Side-chain changes in a minibinder against a plant tRNA methyltransferase

The target was tRNA (guanine-N(7)-)-methyltransferase from Euphyllophyta: MDNETKATTFSKSTGLPRKRFYRARAHSNPLSDSHFPIPISPAHVDYSLHFPKFVEADNKFIKKVEFADIGCGFGGLLISLATLFPDTLMIGMELRDKVTEYVKERILALRRTSSEGQYENISVVRTNSMKYIPNYFEKGQLSKMFFLFPDPHFKEKNHRRRVISTHLLDEYAYVLRAGGIIYTITDVEELGEWMKSCLEKHPMFESLTQEELVSDPVVELLCSATEEGQKVARNGGQTFRAVFRRIAYVS

The starting design was a minibinder of 67 residues: SREERDVEAILRLIRKYPDEEWAIRLVLEVFPDPEERAEVLRRIIEEEPAYAPAAREALEELERASR

Backbone model:
């Protein structure tokens, strides 16, 4: 990006990237999707690239990623979570190239313009989360997973493309630790019913109680921290959430 | 039934993610009742040869604890 293009792409007052320059979906050709790097295993995830302030001098990690934002969009949730959980490493997963580029630039700008050390705990990768979650996260590594406003795939023939499904929940139960939480929210009632039903039927997940939901500071962010949730709120619409714990009973 | 659905989910998980210790832990996590645990472990012994030694050990421990 040259200096003149960068000057129009970033806000002069905040130093943050302007969303309108990053909105185009990056479906250029099939080979473009095959060119993004995919780690062979979680051990090959480059933590020094993503979290340089959390790597020891001998290139060893102090911490591993604990939160995954699946289909993170423009990164609004990651940014809100970063200040709420400053010692927790988080990664967003997004398939769309331009959207992922925006989030990368947004995080870098926030690191430059904020108090030292802030926003060093969040990052983003371009990847297909329906295929490559086991390439990024070990058994029991995650404590929270987020599925905010996922694509509804309304036609029955396309339901297999939904990010919450019986088989994908098996994978999430593998990478989530005992007691870890899945957060979902949508403005599409039928999708909300689908996600809730899948989670209710899965033996490794149980719903949070109303008291747990009220006391969880993350739950309010599901709607308030994202562009999609803010749009629903401006339009007076309703959201449907399903928040479930990976079970932890051991006798 | 719900119990059969839960057993089928466990079998699916342990086939997809081979790990003997994790498989035994899943049975304990999903089935809090010792009698149900024993029944699922017996089914694993019969249907999953790779897990049978670990499942037998867990079953013997369960049966010792109940006496």
């Amino acid at each position: 990006m040259d200096n003149e293009t960068k000057a129009t792409t970033f806000s002069k007052s905040t130093g943050l990237p302007r969303k309108r320059f990053y909105r185009a979906r990056a479906h250029s050709n099939p080979l473009s999707d095959s060119h993004f790097p995919i780690p062979i295993s979680p051990a090959h995830v480059d933590y020094s690239l993503h979290f340089p302030k959390f790597v020891e001098a001998d290139n060893k990690f102090i911490k591993k990623v604990e939160f995954a934002d699946i289909g993170c969009g423009f990164g609004g949730l990651l940014i809100s979570l970063a200040t709420l959980f400053p010692d927790t490493l988080m990664i967003g997963m997004e398939l769309r190239d331009k959207v992922t580029e925006y989030v990368k630039e947004r995080i870098l700008a926030l690191r430059r313009t904020s108090s030292e050390g802030q926003y060093e705990n969040i990052s983003v990768v371009r990847t297909n989360s329906m295929k490559y979650i086991p390439n990024y996260f070990e058994k029991g590594q995650l404590s929270k997973m987020f599925f905010l406003f996922p694509d509804p795939h309304f036609k029955e023939k396309n339901h297999r493309r939904r990010v919450i499904s019986t088989h994908l929940l098996d994978e999430y139960a593998y990478v989530l630790r005992a007691g870890g939480i899945i957060y979902t929210i949508t403005d599409v009632e039928e999708l909300g019913e689908w996600m809730k039903s899948c989670l209710e039927k899965h033996p490794m997940f149980e719903s949070l109680t109303q008291e747990e939901l009220v006391s969880d500071p993350v739950v309010e962010l599901l709607c308030s921290a994202t562009e999609e949730g803010q749009k629903v709120a401006r339009n007076g619409g309703q959201t449907f959430r399903a928040v479930f714990r990976r079970i932890a009973y051991v006798s | 039934s719900r119990e059969e659905r839960d057993v089928e989910a466990i079998l699916r998980l342990i086939r997809k993610y081979p790990d003997e210790e994790w498989a035994i832990r899943l049975v304990l996590e999903v089935f809090p009742d010792p009698e149900e645990r024993a029944e699922v472990l017996r089914r694993i012994i019969e249907e999953e040869p790779a897990y049978a030694p670990a499942a037998r050990e867990a079953l013997e421990e369960l049966e010792r604890a109940s006496r």

The site considered here included the target's helical residues Pro134, Asp170, Glu171, Tyr174, Glu200 and Lys201, and its strand residues Phe205 and Arg246. Loops supplied Lys139 and the stretches from His202 to Met204 and from Ile247 to Val250. This surface thus offered a mixture of charged groups, nonpolar side chains and exposed backbone.

All structures and binding effects described here were predicted by computation, and none was measured in an experiment. Each candidate was made from the best design so far and compared with it, and all mutations were in the binder.

1. Val30Leu, in helix 2, was predicted to be damaging. Neither the starting design nor this candidate could be placed reliably on the target, so there were no dependable contacts to explain why the longer side chain fared worse. The starting design was retained.

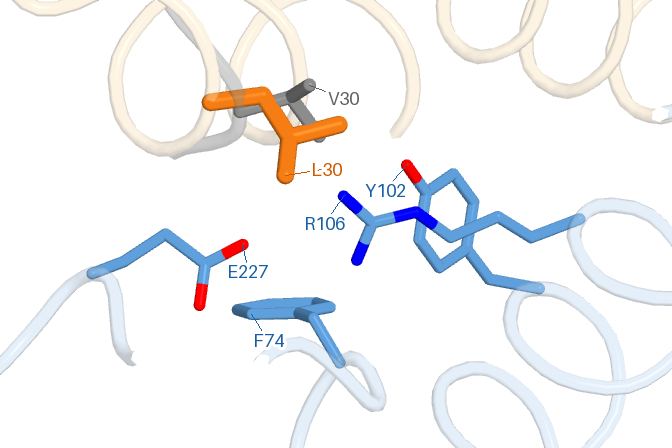
Val30Leu is shown near target Phe74, Tyr102, Arg106 and Glu227, with the earlier binder overlaid on the candidate's pose, the old side chain in gray, the new one in orange and target residues in blue. The close-ups each come from a single predicted structure, whose polar contacts are dashed; the discussion ignores those that don't recur across predictions.

2. Trp22Arg, also in helix 2, made binding less likely, by the model. A large aromatic ring gave way to a flexible, positively charged side chain. The binder's position was uncertain both before and after, leaving the cause unresolved, and Trp22 was kept.

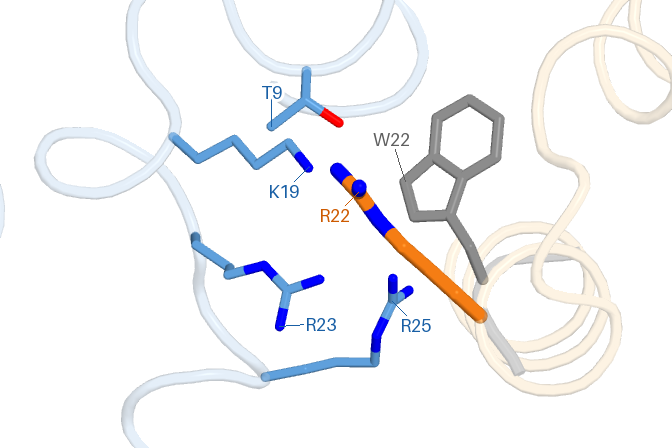
Trp22Arg appears near target Thr9, Lys19, Arg23 and Arg25, with the earlier binder overlaid on the candidate's pose.

3. Leu28Phe and Val30Leu, made together in helix 2, were predicted to be advantageous. The binder now took up a well-defined position, in which its Leu30 rested against target Met204 and its Phe28 grazed target Val250. Both contacts paired nonpolar side chains. Val30Leu alone had been unfavorable, so the gain evidently needed Phe28, but Leu28Phe was never tried alone and might have acted either independently or with Leu30. Both mutations were carried forward.

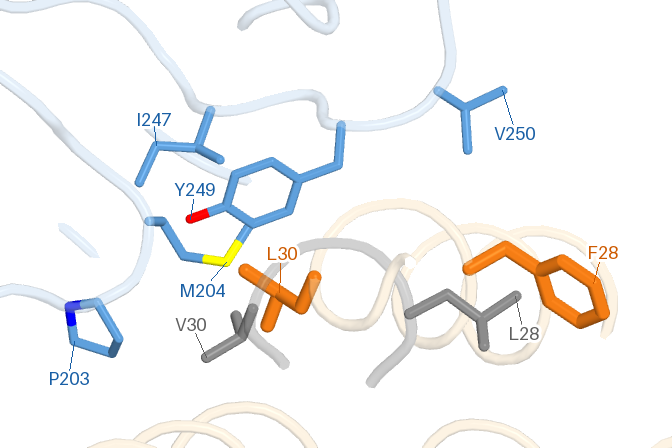
Leu28Phe and Val30Leu are drawn with target Pro203, Met204, Ile247, Tyr249 and Val250.

4. The model rated Glu29Trp, in helix 2, as severely damaging. Binder Glu29 had formed a salt bridge with target Arg246 and a hydrogen bond between its own backbone and that of target Tyr249. With tryptophan, no reliable binding arrangement remained. Loss of the charge pair was a plausible cause, perhaps compounded by the bulk of the ring, and the mutation was dropped.

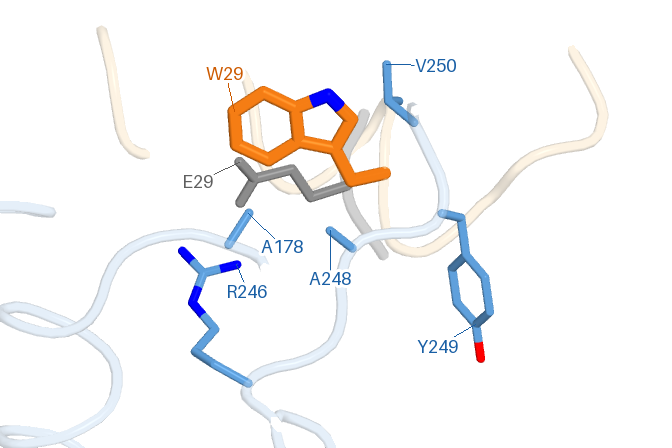
Glu29Trp is superimposed on the earlier pose, beside target Ala178, Arg246, Ala248, Tyr249 and Val250.

5. With Pro32Glu, in the loop after helix 2, the candidate was far less likely to bind, by the model. Binder Pro32 had lain against target Tyr249, whereas the glutamate variant could not be positioned with confidence. Proline offers a nonpolar ring to an aromatic neighbor and also restricts the backbone. A flexible, charged residue probably served neither purpose, and Pro32 stayed.

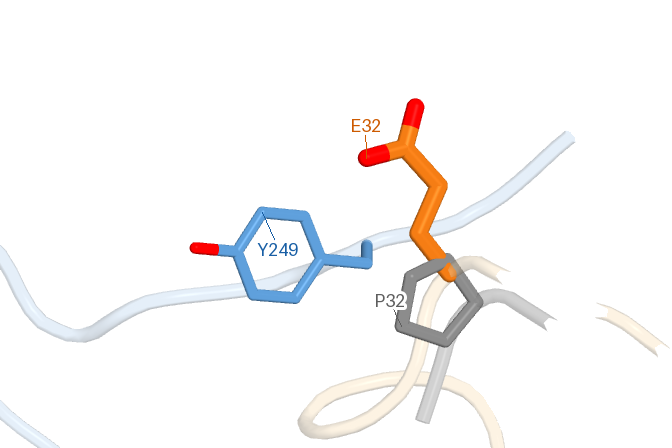
Pro32Glu is shown next to target Tyr249.

6. Asp6Ala, in helix 1, was predicted to be highly advantageous. The aspartate had only brushed target Pro203, but alanine settled against it, as did the neighboring binder Arg5. Elsewhere, binder Tyr17 lost its packing against target Glu171. A carboxylate is costly to withdraw from water beside a nonpolar ring, so a small, helix-favoring methyl group probably allowed a closer fit. This candidate became the best design so far.

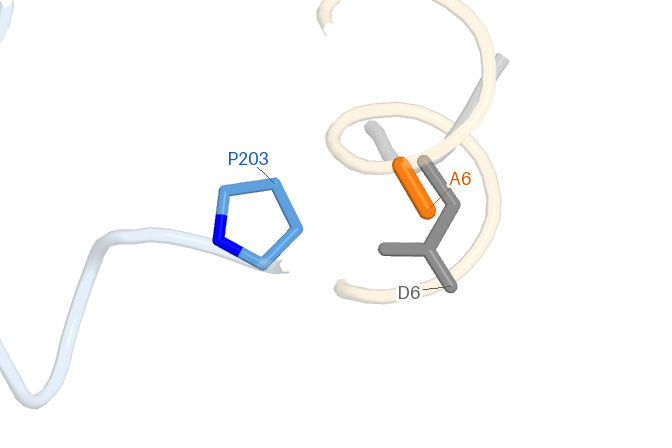
Asp6Ala is shown next to target Pro203.

7. Leu13Pro, in helix 1, made modelled binding much less likely. Binder Leu13 had been in contact with target Asp170 and Met204, and its replacement left the complex poorly defined. Proline lacks the backbone amide hydrogen needed within a helix, so it may have distorted helix 1 as well as removing the leucine's packing surface. The mutation was not kept.

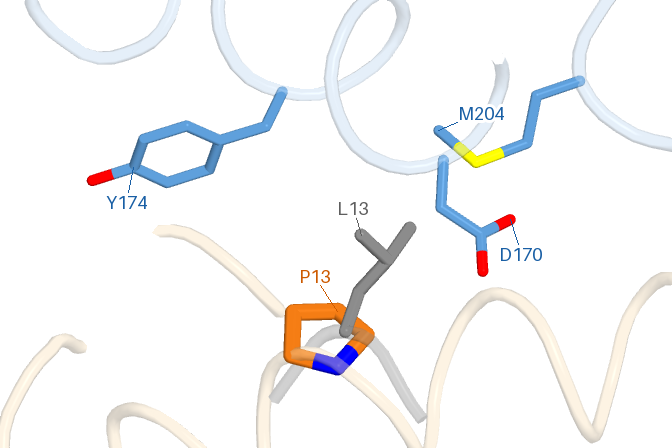
Leu13Pro is superimposed on the earlier pose, with target Asp170, Tyr174 and Met204.

8. Leu26Trp, in helix 2, was predicted to be strongly damaging. Binder Leu26 had nestled against target Met204, but the tryptophan variant found no dependable position. Since both side chains are hydrophobic, the likely difficulty was size or shape near a methionine that binder Leu13 and Leu30 also approached. Leu26 was retained.

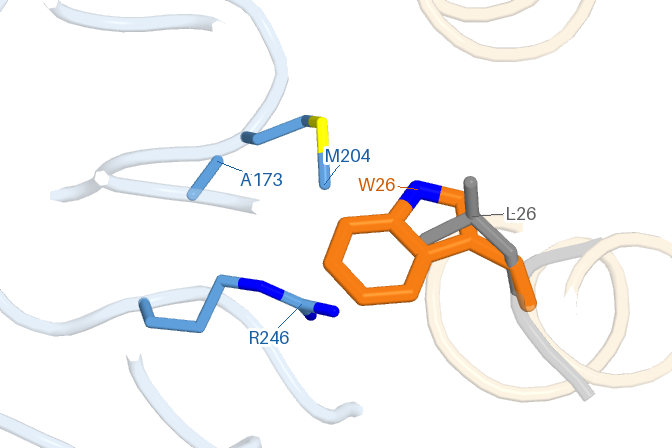
Leu26Trp is overlaid on the earlier pose, among target Ala173, Met204 and Arg246.

9. Arg2Tyr, near the start of helix 1, was predicted to be tolerated, with essentially no change in standing. Binder Arg2 had made only glancing contact with target Pro203 and Tyr249. Tyrosine lay against Pro203 and formed a hydrogen bond to its backbone, yet these closer contacts brought no clear benefit. The best design so far kept its arginine.

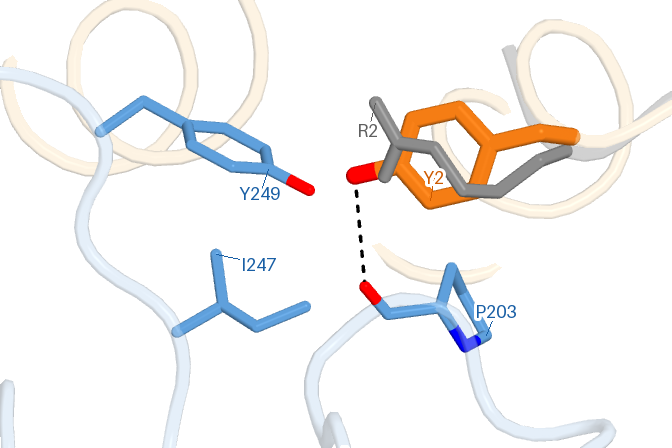
Arg2Tyr is drawn with target Pro203, Ile247 and Tyr249.

10. The candidate carrying Arg12Leu, in helix 1, was much less likely to bind, according to the model. Binder Arg12 had formed a salt bridge with target Asp170. Leucine could supply neither the charge nor the reach, and the binder's placement became uncertain, suggesting that this charge pair helped to locate helix 1. Arg12 remained.

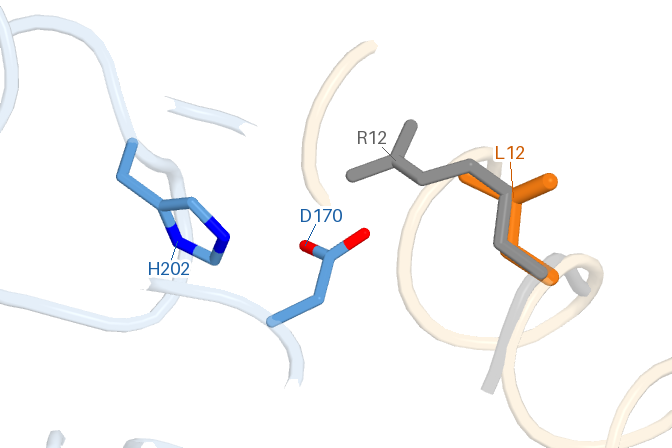
Arg12Leu is superimposed on the earlier pose, near target Asp170 and His202.

11. Arg5Gln, in helix 1, was predicted to be advantageous. Glutamine preserved the packing against target Pro203 but gave up the arginine's hydrogen bond to the backbone of target Lys201. Meanwhile, binder Arg2 gained hydrogen bonds to the backbone of target Glu200, His202 and Phe205. A shorter, neutral residue at position 5 may have relieved crowding or repulsion between the arginines, letting Arg2 reach these carbonyl groups. The mutation was carried forward.

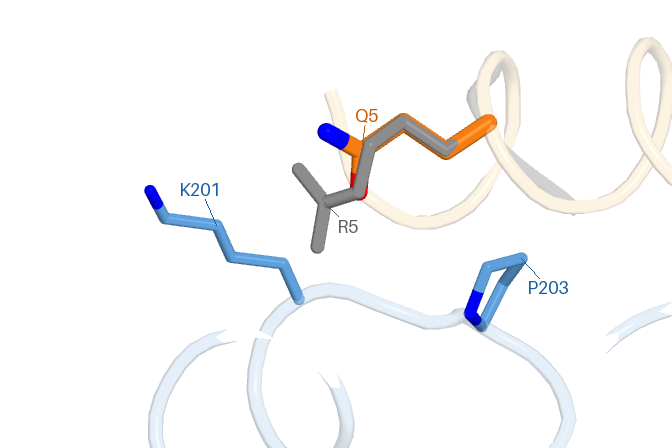
Arg5Gln is shown beside target Lys201 and Pro203.

12. The model judged Arg2Leu to be severely damaging. Binder Arg2 now lay against target Pro203 while bonding to the backbone around it, and leucine, whose side chain cannot donate hydrogen bonds, left no well-defined complex. The earlier tolerance of tyrosine was compatible with a need for a donor here, although that comparison had been made before Arg2 acquired these bonds. Arginine was kept.

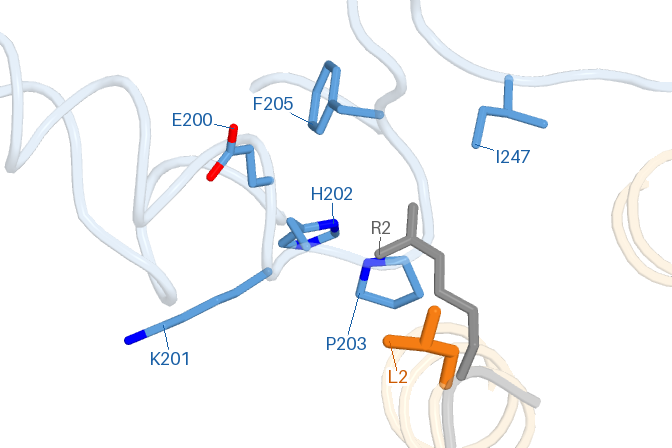
Arg2Leu is overlaid on the earlier pose, with target Glu200, Lys201, His202, Pro203, Phe205 and Ile247.

13. Gln5Ile made the design far less likely to bind, by the model. Binder Gln5 had rested on target Pro203, but the candidate adopted a different pose, with Ile5 against target Thr113. The branched, nonpolar side chain may have fitted the original site poorly or favored another surface, and the contacts did not distinguish these possibilities. Gln5 was retained.

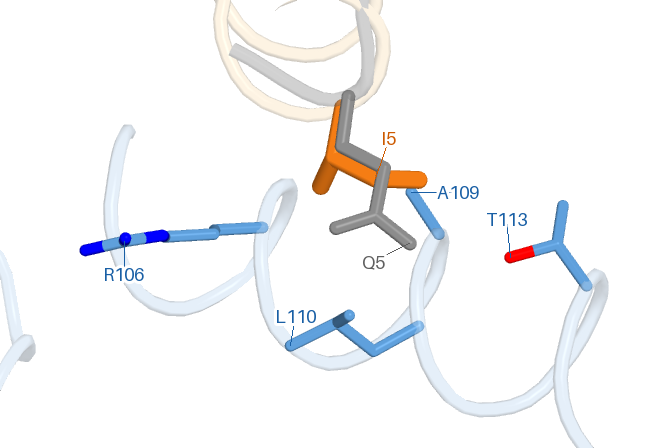
Gln5Ile appears near target Arg106, Ala109, Leu110 and Thr113, with the earlier binder overlaid on the candidate's pose.

14. Glu29Gln, in helix 2, was predicted to be highly damaging. Binder Glu29 had paired with target Arg246, packed against target Ala248 and shared a backbone hydrogen bond with target Tyr249. Glutamine has nearly the same size but no charge, and with it the binder could no longer be placed reliably. Taken with Glu29Trp, this suggested that the negative charge mattered, since bulk could not account for both results. Glu29 stayed.

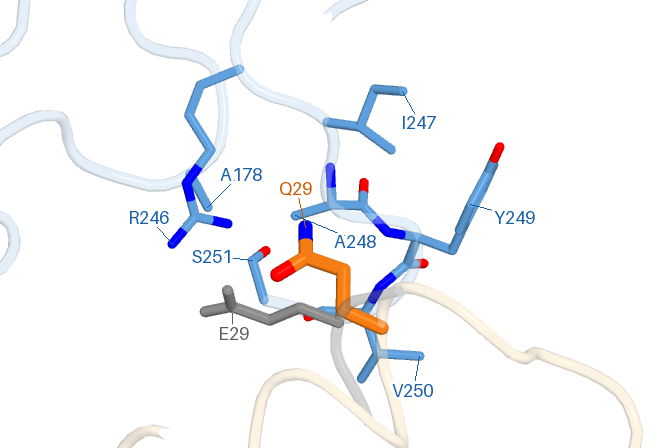
Glu29Gln is superimposed on the earlier pose, beside target Ala178 and the stretch from Arg246 to Ser251.

15. With Glu3Arg, in helix 1, binding became more likely, by the model. The glutamate had made no persistent contact with the target, and arginine only skimmed target Val250. Larger changes occurred elsewhere: binder Tyr17 gained packing against target Pro134, while target Val250 gained a backbone hydrogen bond with binder Leu30 and packing from binder Phe31. In exchange, binder Leu13 and Leu26 lost their packing against target Met204, as did binder Glu29 against target Ala248. The charge reversal thus seemed to act indirectly, by adjusting how the binder sat. This candidate became the best design so far.

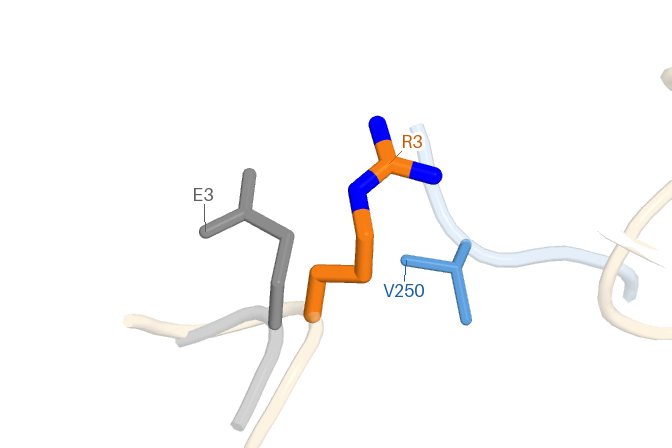
Glu3Arg is shown with target Val250.

16. Ala9Glu, in helix 1, was predicted to be strongly damaging. Binder Ala9 had lightly touched target His202, Pro203 and Met204, and the glutamate variant had no trustworthy placement. The alanine probably occupied a space too confined for a longer, charged side chain, so its light contacts did not imply room to spare. The mutation was discarded.

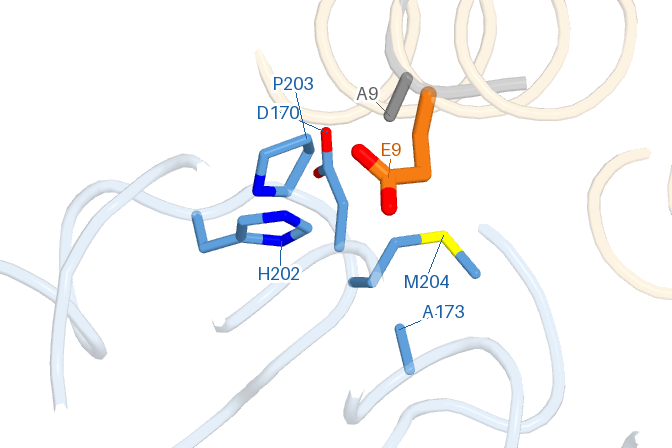
Ala9Glu is overlaid on the earlier pose, among target Asp170, Ala173, His202, Pro203 and Met204.

17. Gln5Glu in helix 1, combined with Leu30Phe in helix 2, made predicted binding far less likely. Binder Glu5 still lay against target Pro203. Like leucine, Phe30 contacted target Met204 and Ile247, but it exchanged packing against target Tyr249 for Arg246, Ala248 and Val250, and its backbone hydrogen bond moved from Val250 to Ala248. Binder Leu13 regained target Met204, while binder Phe31 lost target Val250. The new charge beside Pro203 or the shifted backbone pairing could have been responsible, but the effects were not separated. Neither mutation was kept.

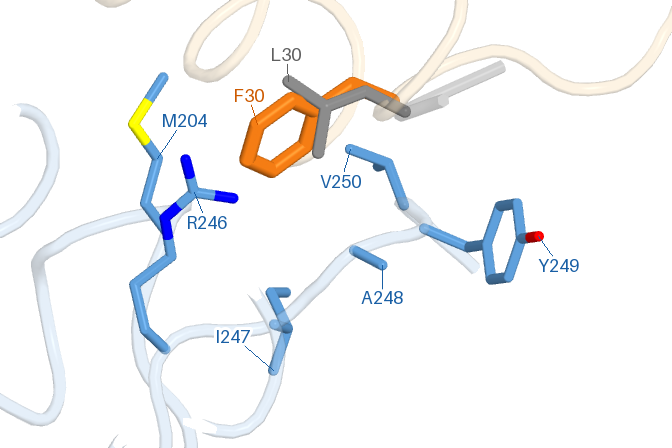
Leu30Phe is drawn with target Met204 and the stretch from Arg246 to Val250.

18. The loop mutations Tyr17Trp and Phe31Ile were together predicted to be severely damaging. Binder Tyr17 had packed against target Pro134 and Tyr174 and formed a hydrogen bond to target Glu171, while binder Phe31 had leaned on target Val250. The double mutant could not be positioned reliably. Tryptophan lacks the tyrosine hydroxyl and isoleucine lacks the flat phenyl ring, so either change, or both, might have disrupted the fit. Tyr17 and Phe31 were retained.

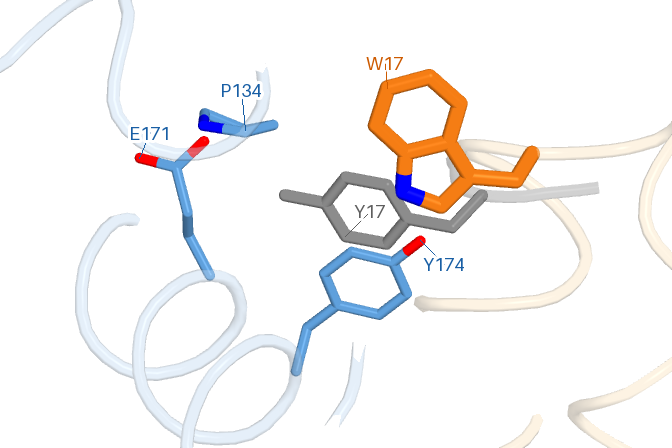
Tyr17Trp is superimposed on the earlier pose, near target Pro134, Glu171 and Tyr174.

The best design overall was candidate 15, which carried Glu3Arg, Arg5Gln, Asp6Ala, Leu28Phe and Val30Leu. By the model, it had a confidently defined interface and was far more likely to bind than the starting design.

Its sequence was: SRREQAVEAILRLIRKYPDEEWAIRLVFELFPDPEERAEVLRRIIEEEPAYAPAAREALEELERASR

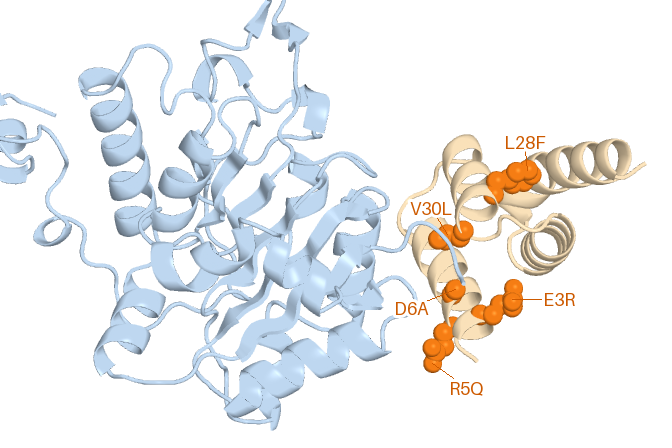
The whole final complex is shown with the target in pale blue, the binder in pale orange and the side chains that differ from the starting design as orange spheres.

Along binder helix 1, the predictions favored a close fit around target Pro203. This meant small side chains at positions 6 and 9, neutral glutamine at position 5, and a hydrogen-bond donor at position 2, where arginine reached the target backbone. Arginine was also preferred to glutamate at position 3. Farther along, binder Arg12 supplied a positive partner for target Asp170, with Leu13 packed alongside. Binder Tyr17 met target Pro134, Glu171 and Tyr174, and binder Trp22 lay against target Lys139 and Tyr174. Binder Asp19 formed a salt bridge with that lysine, although its importance was not tested.

In helix 2 and the following loop, the predictions favored Phe28 together with Leu30. Binder Leu30, Phe31 and Pro32 presented nonpolar surfaces to target Met204, Ile247, Tyr249 and Val250, reinforced by backbone pairing between Leu30 and Val250. Glutamate was preferred at position 29 in both comparisons, although its salt bridge with target Arg246 was not among the final design's main contacts. The changes to avoid, by the model, were removing the charge at position 12 or 29, placing an acidic residue at 6, 9 or 32, putting proline at 13, enlarging Leu26 to tryptophan, and substituting aliphatic side chains for the polar ones at positions 2 and 5.